# Reading a nanobody interface on YgiN, edit by edit

The target is the quinol monooxygenase YgiN from Actinomycetes, or possibly one domain of it. The site combines a helical face with a neighbouring loop and strand.

Target sequence: MPEVNVVAVIKAREGKGDELATALTGLANATHGEGGCIHYSLHRGLQDADTFVTVEKWGSQQDLEGHMAAPHMQAAISQFQSLLAGAPTIIPLGAISLDDAEKGIF

Starting nanobody: QVQLVESGGGLVQPGGSLRLSCAASRSIFALYSVGWYRQAPGKERESVASHPPFEPPEYADSVKGRFTISRDNAKNTVYLQMNSLKPEDTAVYYCTTRALWGSRPSWGQGTQVTVSS

A model of the two together, with the target as the first chain:
Amino acid sequence: MPEVNVVAVIKAREGKGDELATALTGLANATHGEGGCIHYSLHRGLQDADTFVTVEKWGSQQDLEGHMAAPHMQAAISQFQSLLAGAPTIIPLGAISLDDAEKGIF
Amino acid sequence: QVQLVESGGGLVQPGGSLRLSCAASRSIFALYSVGWYRQAPGKERESVASHPPFEPPEYADSVKGRFTISRDNAKNTVYLQMNSLKPEDTAVYYCTTRALWGSRPSWGQGTQVTVSS
């Protein structure tokens, strides 16, 4: 089963950026404990501090689906109603092979 | 794959009300968009109501103020409350869901709503 990369873009409501950063940090730290999680990094916008991006790699589509149903994901979701400006953008991706295995892979 | 089964359709007089239900085969988490579409004979399928996560619901102009989408995550069920029904609302109504990480929505088989005297 092929690996799945994901980019998610998550935007905080005005004034909620720091609270969202804390919530997403907790989610990321818990997510690293999942056996299907190969990579999960969290980033905050340099030009828009209310924008956050995760860059993710999962062992399979099933591992991604397991993450979406995980208890720590459910806990994070319960916080999102008051924190998010809208629906996250979540884009599953397949990697395109590149010549440089270090610079072309995350 | 989420399987969806609609119910609650039927024959109703103009001005009447119906509540459509859509049972999902697995949990519909807060990261799912939910919606209702309808298709009248000879017409294209059209959006009736849409509820993306963490955003207010949106409605077609023709149903605003009369229809309300809702969901009960504990029961894995999506609802469409339809009030003040008109003959123009006659159609097959389809429930749809899409996980934010999925590319294709899931659709139910549809339930017939007929509004006539």

Nothing here comes from experiment: structures and binding effects are all computational predictions. Numbering is sequential along each chain, with no antibody scheme applied.

The target's helical face includes E65, M68, M73, Q74, I77, F80 and Q81, its loop runs from L84 to P88, and its strand carries I90 and P92. Every residue named between 61 and 92 is the target's, and all others are the nanobody's. A script chooses the edits, and each step is compared with the incumbent, the best design so far.

## Step 1: Position 55

The edit is E to I at position 55 in CDR2, where glutamate rests on G86 and hydrogen-bonds to the A87 backbone. This is expected to hurt badly. No reliable pose emerges. Isoleucine cannot make that side-chain bond, and its branched shape may also suit the spot poorly.

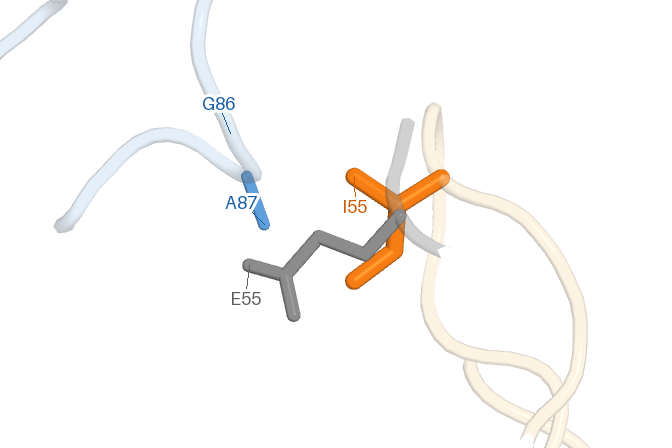
E to I at position 55 beside G86 and A87, with the old side chain gray, the new one orange and target residues blue. Each close-up shows one of several predicted models, with close polar atoms joined by dashes; a bond that most other predictions lack is treated as absent in the text.

## Step 2: Positions 30, 31 and 100

The edits are A to K at position 30, L to D at 31 and L to F at 100. A30 grazes I77, L31 packs against it, and L100 touches P88 and I90. The set is expected to hurt severely, leaving the pose uncertain. Two new charges near hydrophobic I77 are plausible culprits, though neither is tested alone.

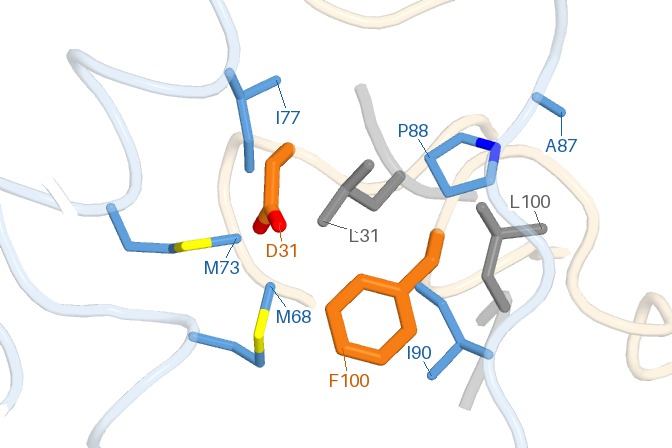
L to D at 31 and L to F at 100, near I77, P88 and I90.

## Step 3: Positions 29, 31 and 100

Next come F to N at position 29, L to F at 31 and L to V at 100. F29 has no stable contact, L31 meets I77, and L100 meets P88 and I90. Little difference is expected.

F31 spreads across M68, M73, I77, F80, P88 and I90, while N29 touches I77 and hydrogen-bonds to the M68 backbone. V100 keeps only I90, and F54 loses G86. Gains and losses may cancel.

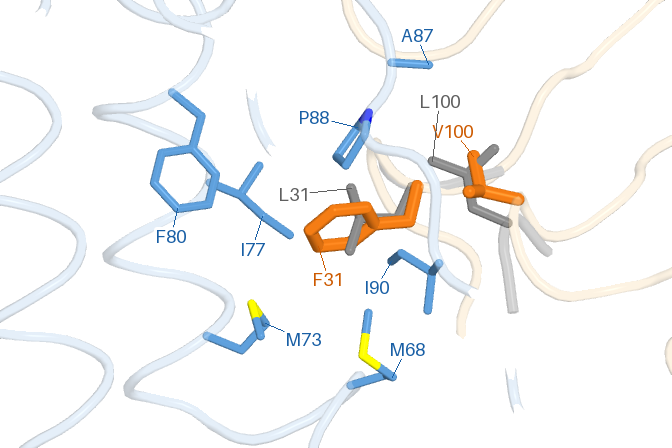
L to F at 31 and L to V at 100, around M68, M73, I77, F80 and I90.

## Step 4: Positions 29, 31 and 53

This step makes F to W at position 29, L to F at 31 and P to S at 53. F29 lacks a steady partner, L31 contacts I77, and P53 sits on A87. Together the edits are expected to hurt.

F31 reaches M68, M73, I77 and I90, but W29 finds no lasting contact, S53 only skims A87, and F54 loses Q81. Removing proline may loosen CDR2.

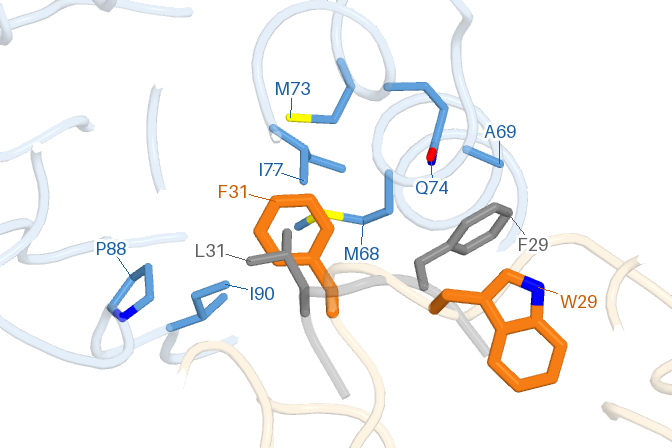
L to F at 31 and F to W at 29, near M68, M73 and I77.

## Step 5: Position 55

E to D at position 55 shortens the side chain that touches G86 and bonds to A87. It is expected to hurt. D55 hardly reaches either residue, and F54 loses L84. The charge is unchanged, so reach probably matters to that hydrogen bond.

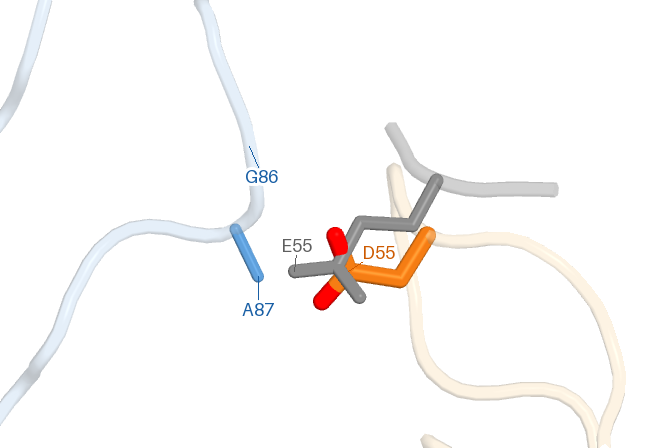
E to D at 55, beside G86 and A87.

## Step 6: Positions 29 and 31

F to W at position 29, which has no stable contact, joins L to E at 31, which packs against I77. The pair is expected to hurt greatly, and no dependable pose results. As in step 2, an acid at 31 faces a greasy surface that would probably repay little of the cost of shedding water.

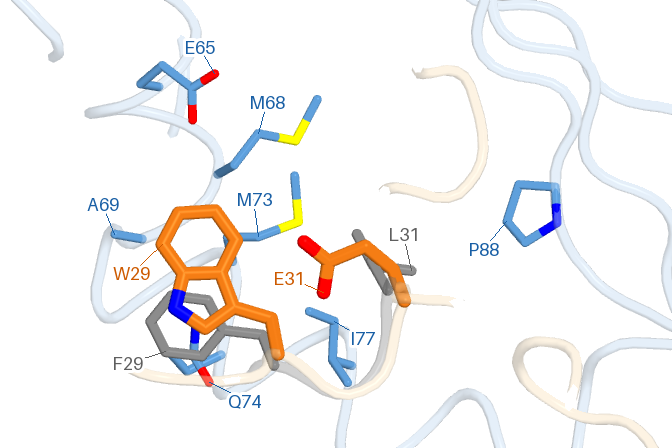
L to E at 31 and F to W at 29, overlaid on the incumbent's pose near M68, M73 and I77.

## Step 7: Position 30

A to G at position 30 removes a methyl group from a residue that only brushes I77. This is expected to help, and the variant becomes the incumbent.

G30 still just brushes I77, while L31 gains P88 and L100 largely gives it up. Glycine's backbone freedom may let CDR1 settle differently, since its own contacts explain little.

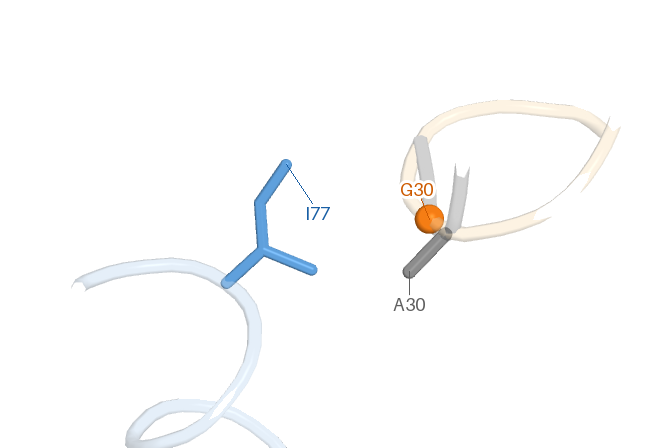
A to G at 30, beside I77.

## Step 8: Positions 52, 100 and 101

The edits are P to T at position 52, L to N at 100 and W to M at 101. P52 grazes A87, and L100 grazes A87, P88 and I90. W101 packs against E65 and M68 and hydrogen-bonds to E65.

They are expected to hurt heavily, with no trustworthy pose. Methionine lacks both the broad ring and the NH donor of tryptophan, making it a likely contributor.

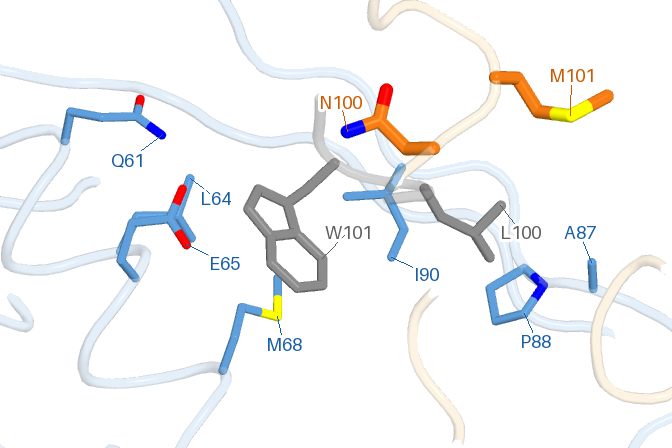
W to M at 101 and L to N at 100, overlaid on the incumbent's pose near E65, M68 and I90.

## Step 9: Positions 30, 53 and 54

Here we have G to D at position 30, P to Y at 53 and F to W at 54. G30 skims I77, P53 packs and bonds backbone to backbone with A87, and F54 contacts F80, Q81, L84, G86 and P88.

The combination is expected to hurt badly, and the model cannot place it with confidence. Two adjacent, larger rings may crowd the target loop.

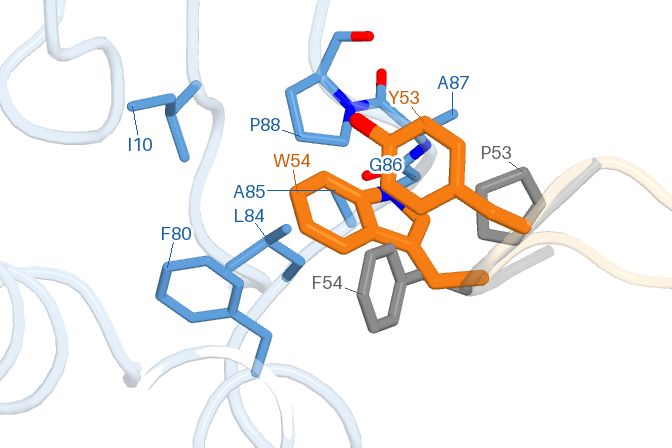
F to W at 54 and P to Y at 53, overlaid on the incumbent's pose near F80, L84 and A87.

## Step 10: Positions 53 and 55

P to N at position 53 and E to S at 55 replace two residues that hydrogen-bond to the A87 backbone. This is expected to hurt a great deal. Both newcomers make only glancing contacts, and W101 loses its hold on E65. Weakening CDR2's grip may shift the whole nanobody.

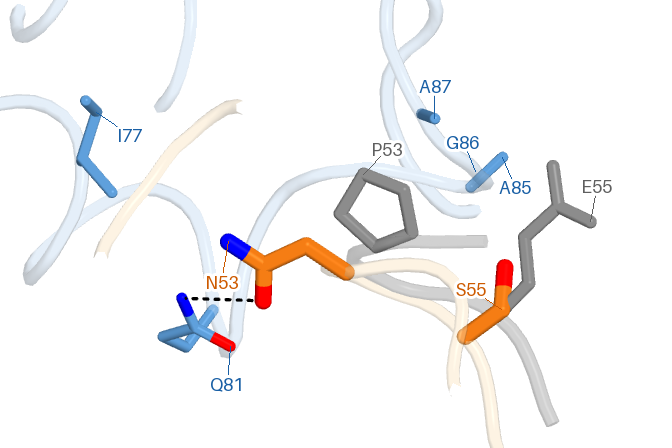
P to N at 53 and E to S at 55, near Q81, G86 and A87.

## Step 11: Positions 54, 55 and 100

The edits are F to N at position 54, E to R at 55 and L to Y at 100. F54 lies between F80 and the target loop, E55 bonds to A87, and L100 lightly touches A87, P88 and I90.

They are expected to hurt severely. No convincing pose remains, possibly because small, polar asparagine cannot replace the ring's packing.

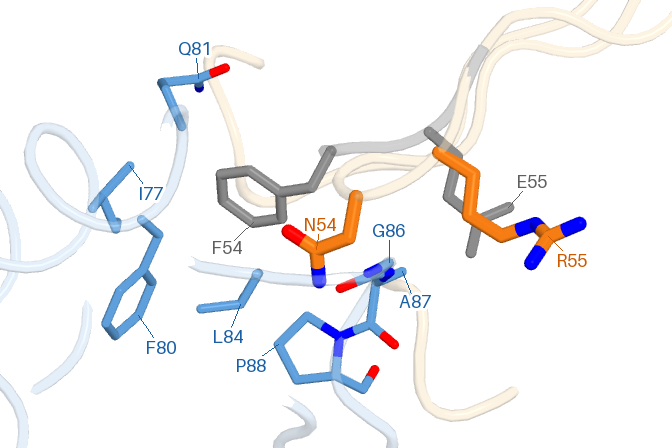
F to N at 54 and E to R at 55, overlaid on the incumbent's pose near F80, L84 and A87.

## Step 12: Positions 31 and 52

L to F at position 31 comes with P to L at 52. L31 contacts I77 and P88, while P52 grazes A87. The pair is expected to help, and both edits enter the incumbent.

F31 covers M68, M73, I77, F80, P88 and I90, bridging helical face, loop and strand. L52 still only grazes A87. The ring is the more visible explanation, but it is never tested alone, and it brings no net gain in steps 3 and 4.

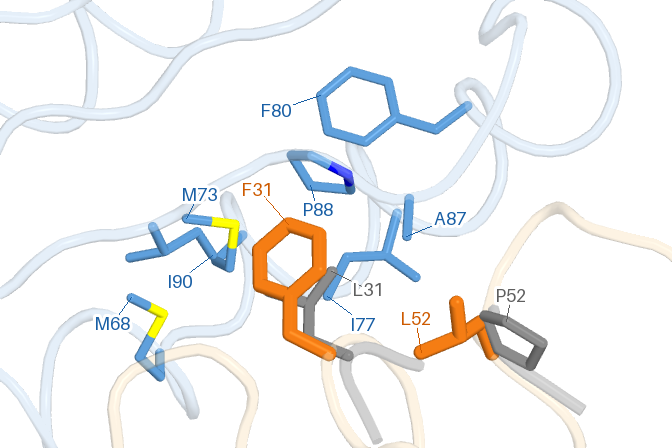
L to F at 31 and P to L at 52, around M68, M73, F80, A87 and I90.

## Step 13: Positions 29, 52 and 100

This step tries F to L at position 29, L to F at 52 and L to I at 100. F29 now touches Q74 and I77, L52 skims A87, and L100 skims A87, P88 and I90. The trio is expected to hurt considerably.

L29 keeps both partners and I100 packs against I90, but F52 has no stable contact. P53 loses its bond and packing with A87, suggesting that CDR2 is displaced.

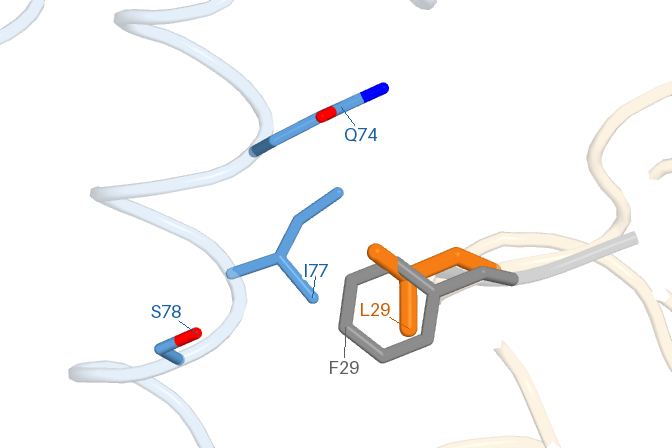
F to L at 29, near Q74, I77 and S78.

## Step 14: Position 54

F to I at position 54 replaces the ring touching I77, F80, Q81, L84, G86 and P88. This single edit is expected to hurt badly. I54 gains A87 but loses I77 and P88, and P53 lets go of A87. Hydrophobicity alone seems insufficient, and the ring's flat shape probably matters.

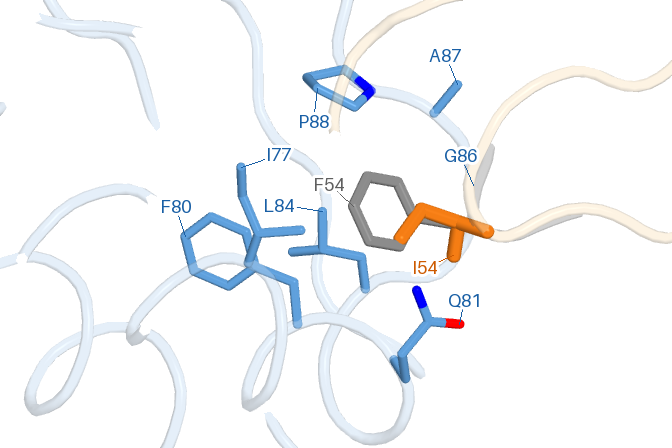
F to I at 54, among I77, F80, L84 and P88.

## Step 15: Positions 29, 30 and 31

The edits are F to S at position 29, G to A at 30 and F to L at 31. F29 touches Q74 and I77, G30 grazes I77, and F31 spans the patch from M68 to I90.

They are expected to hurt. S29 makes no lasting contact, A30 still grazes I77, and L31 keeps only I77, so lost CDR1 packing is a likely cause.

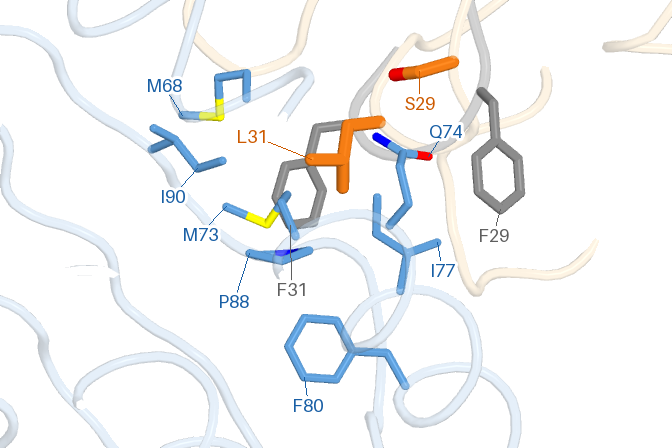
F to L at 31 and F to S at 29, near M68, Q74, I77 and I90.

## Step 16: Positions 29 and 54

F to D at position 29 alters a contact with Q74 and I77, and F to W at 54 enlarges the ring between I77, F80 and the target loop. The pair is expected to hurt.

D29 has no steady partner, W54 keeps the old contacts except I77, and W101 loses its bond to E65. Either edit could be responsible.

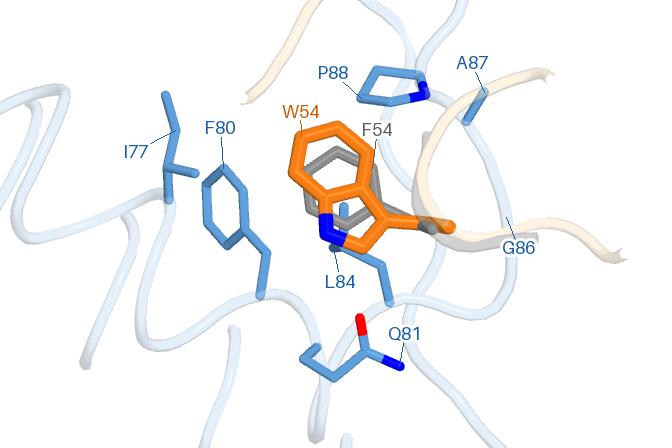
F to W at 54, among I77, F80, L84 and P88.

## Step 17: Positions 31, 54 and 100

Here the edits are F to Y at position 31, F to D at 54 and L to P at 100. Both rings pack widely, sharing I77, F80 and P88, while L100 brushes A87, P88 and I90.

This is expected to hurt severely, and the pose is unresolved. A hydroxyl and a charge may be costly on hydrophobic surfaces, and proline could distort CDR3.

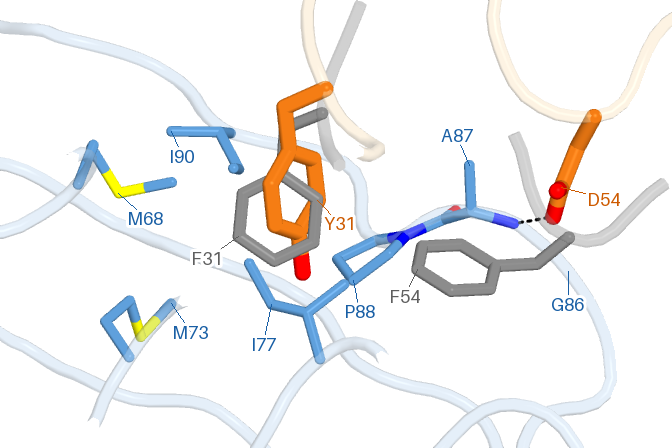
F to Y at 31 and F to D at 54, near M73, I77 and P88.

## Step 18: Positions 55, 102 and 104

The edits are E to A at position 55, G to R at 102 and R to E at 104. E55 touches G86 and bonds to A87, while neither CDR3 residue has a stable contact. The set is expected to help, and all three edits join the incumbent.

R102 forms a salt bridge with E65, A55 merely grazes G86, and E104 makes no steady contact. The bridge may outweigh the lost hydrogen bond, though no edit is isolated. Glutamate at 55 is evidently dispensable in this setting.

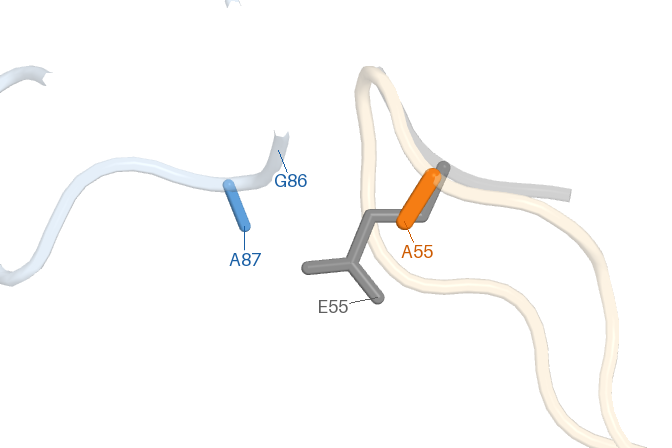
E to A at 55, beside G86 and A87.

## Step 19: Position 29

F to Y at position 29 adds a hydroxyl to a ring resting on I77. No appreciable change is expected, so the incumbent stays. Y29 keeps that contact, and its hydroxyl presumably has no useful partner.

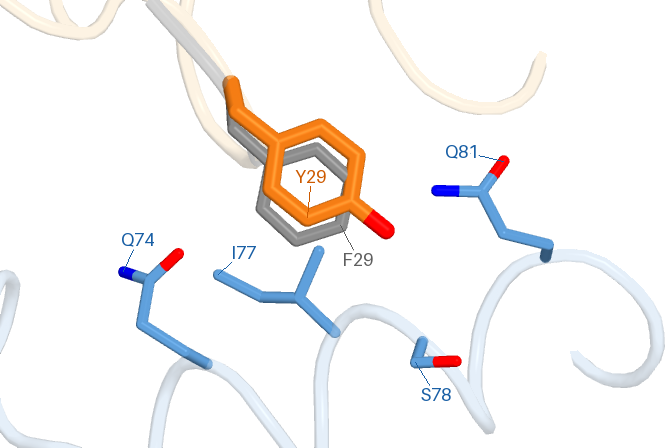
F to Y at 29, near Q74, I77 and Q81.

## What this target wants

The best design comes from step 18 and carries G30, F31, L52, A55, R102 and E104. It is predicted to bind far better than the start, with a confidently modelled interface.

Final nanobody: QVQLVESGGGLVQPGGSLRLSCAASRSIFGFYSVGWYRQAPGKERESVASHLPFAPPEYADSVKGRFTISRDNAKNTVYLQMNSLKPEDTAVYYCTTRALWRSEPSWGQGTQVTVSS

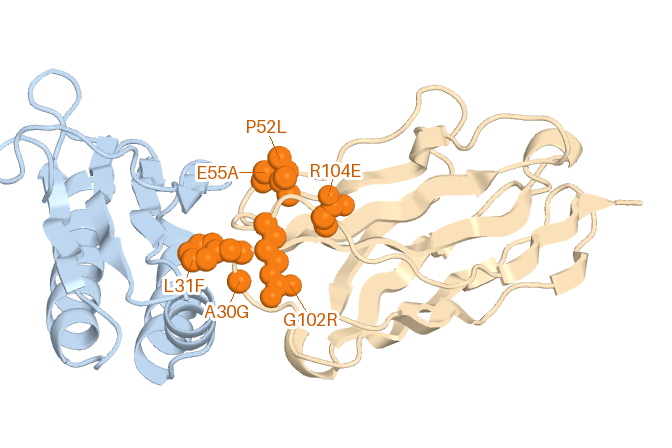
The final complex, with the target pale blue, the nanobody pale orange and side chains that differ from the start as orange spheres.

The predictions favor two phenylalanines on the target's hydrophobic surface: F31 across M68, M73 and I90, and F54 against Q81, L84 and G86, both sharing I77, F80 and P88. They favor glycine at 30, and keeping P53 with its backbone bond to A87. In CDR3 they favor W101 on E65, M68 and I90, with positively charged R102 pairing with E65. At the edges, position 29 accepts either F or Y against I77, while leucines at 52 and 100 touch A87 and P88 respectively.

The predictions argue against acids at 31, replacing F54, P53 or W101, and isoleucine or aspartate at 55. Only the isoleucine at 54 and those two edits at 55 are tested singly, so the other warnings are less certain.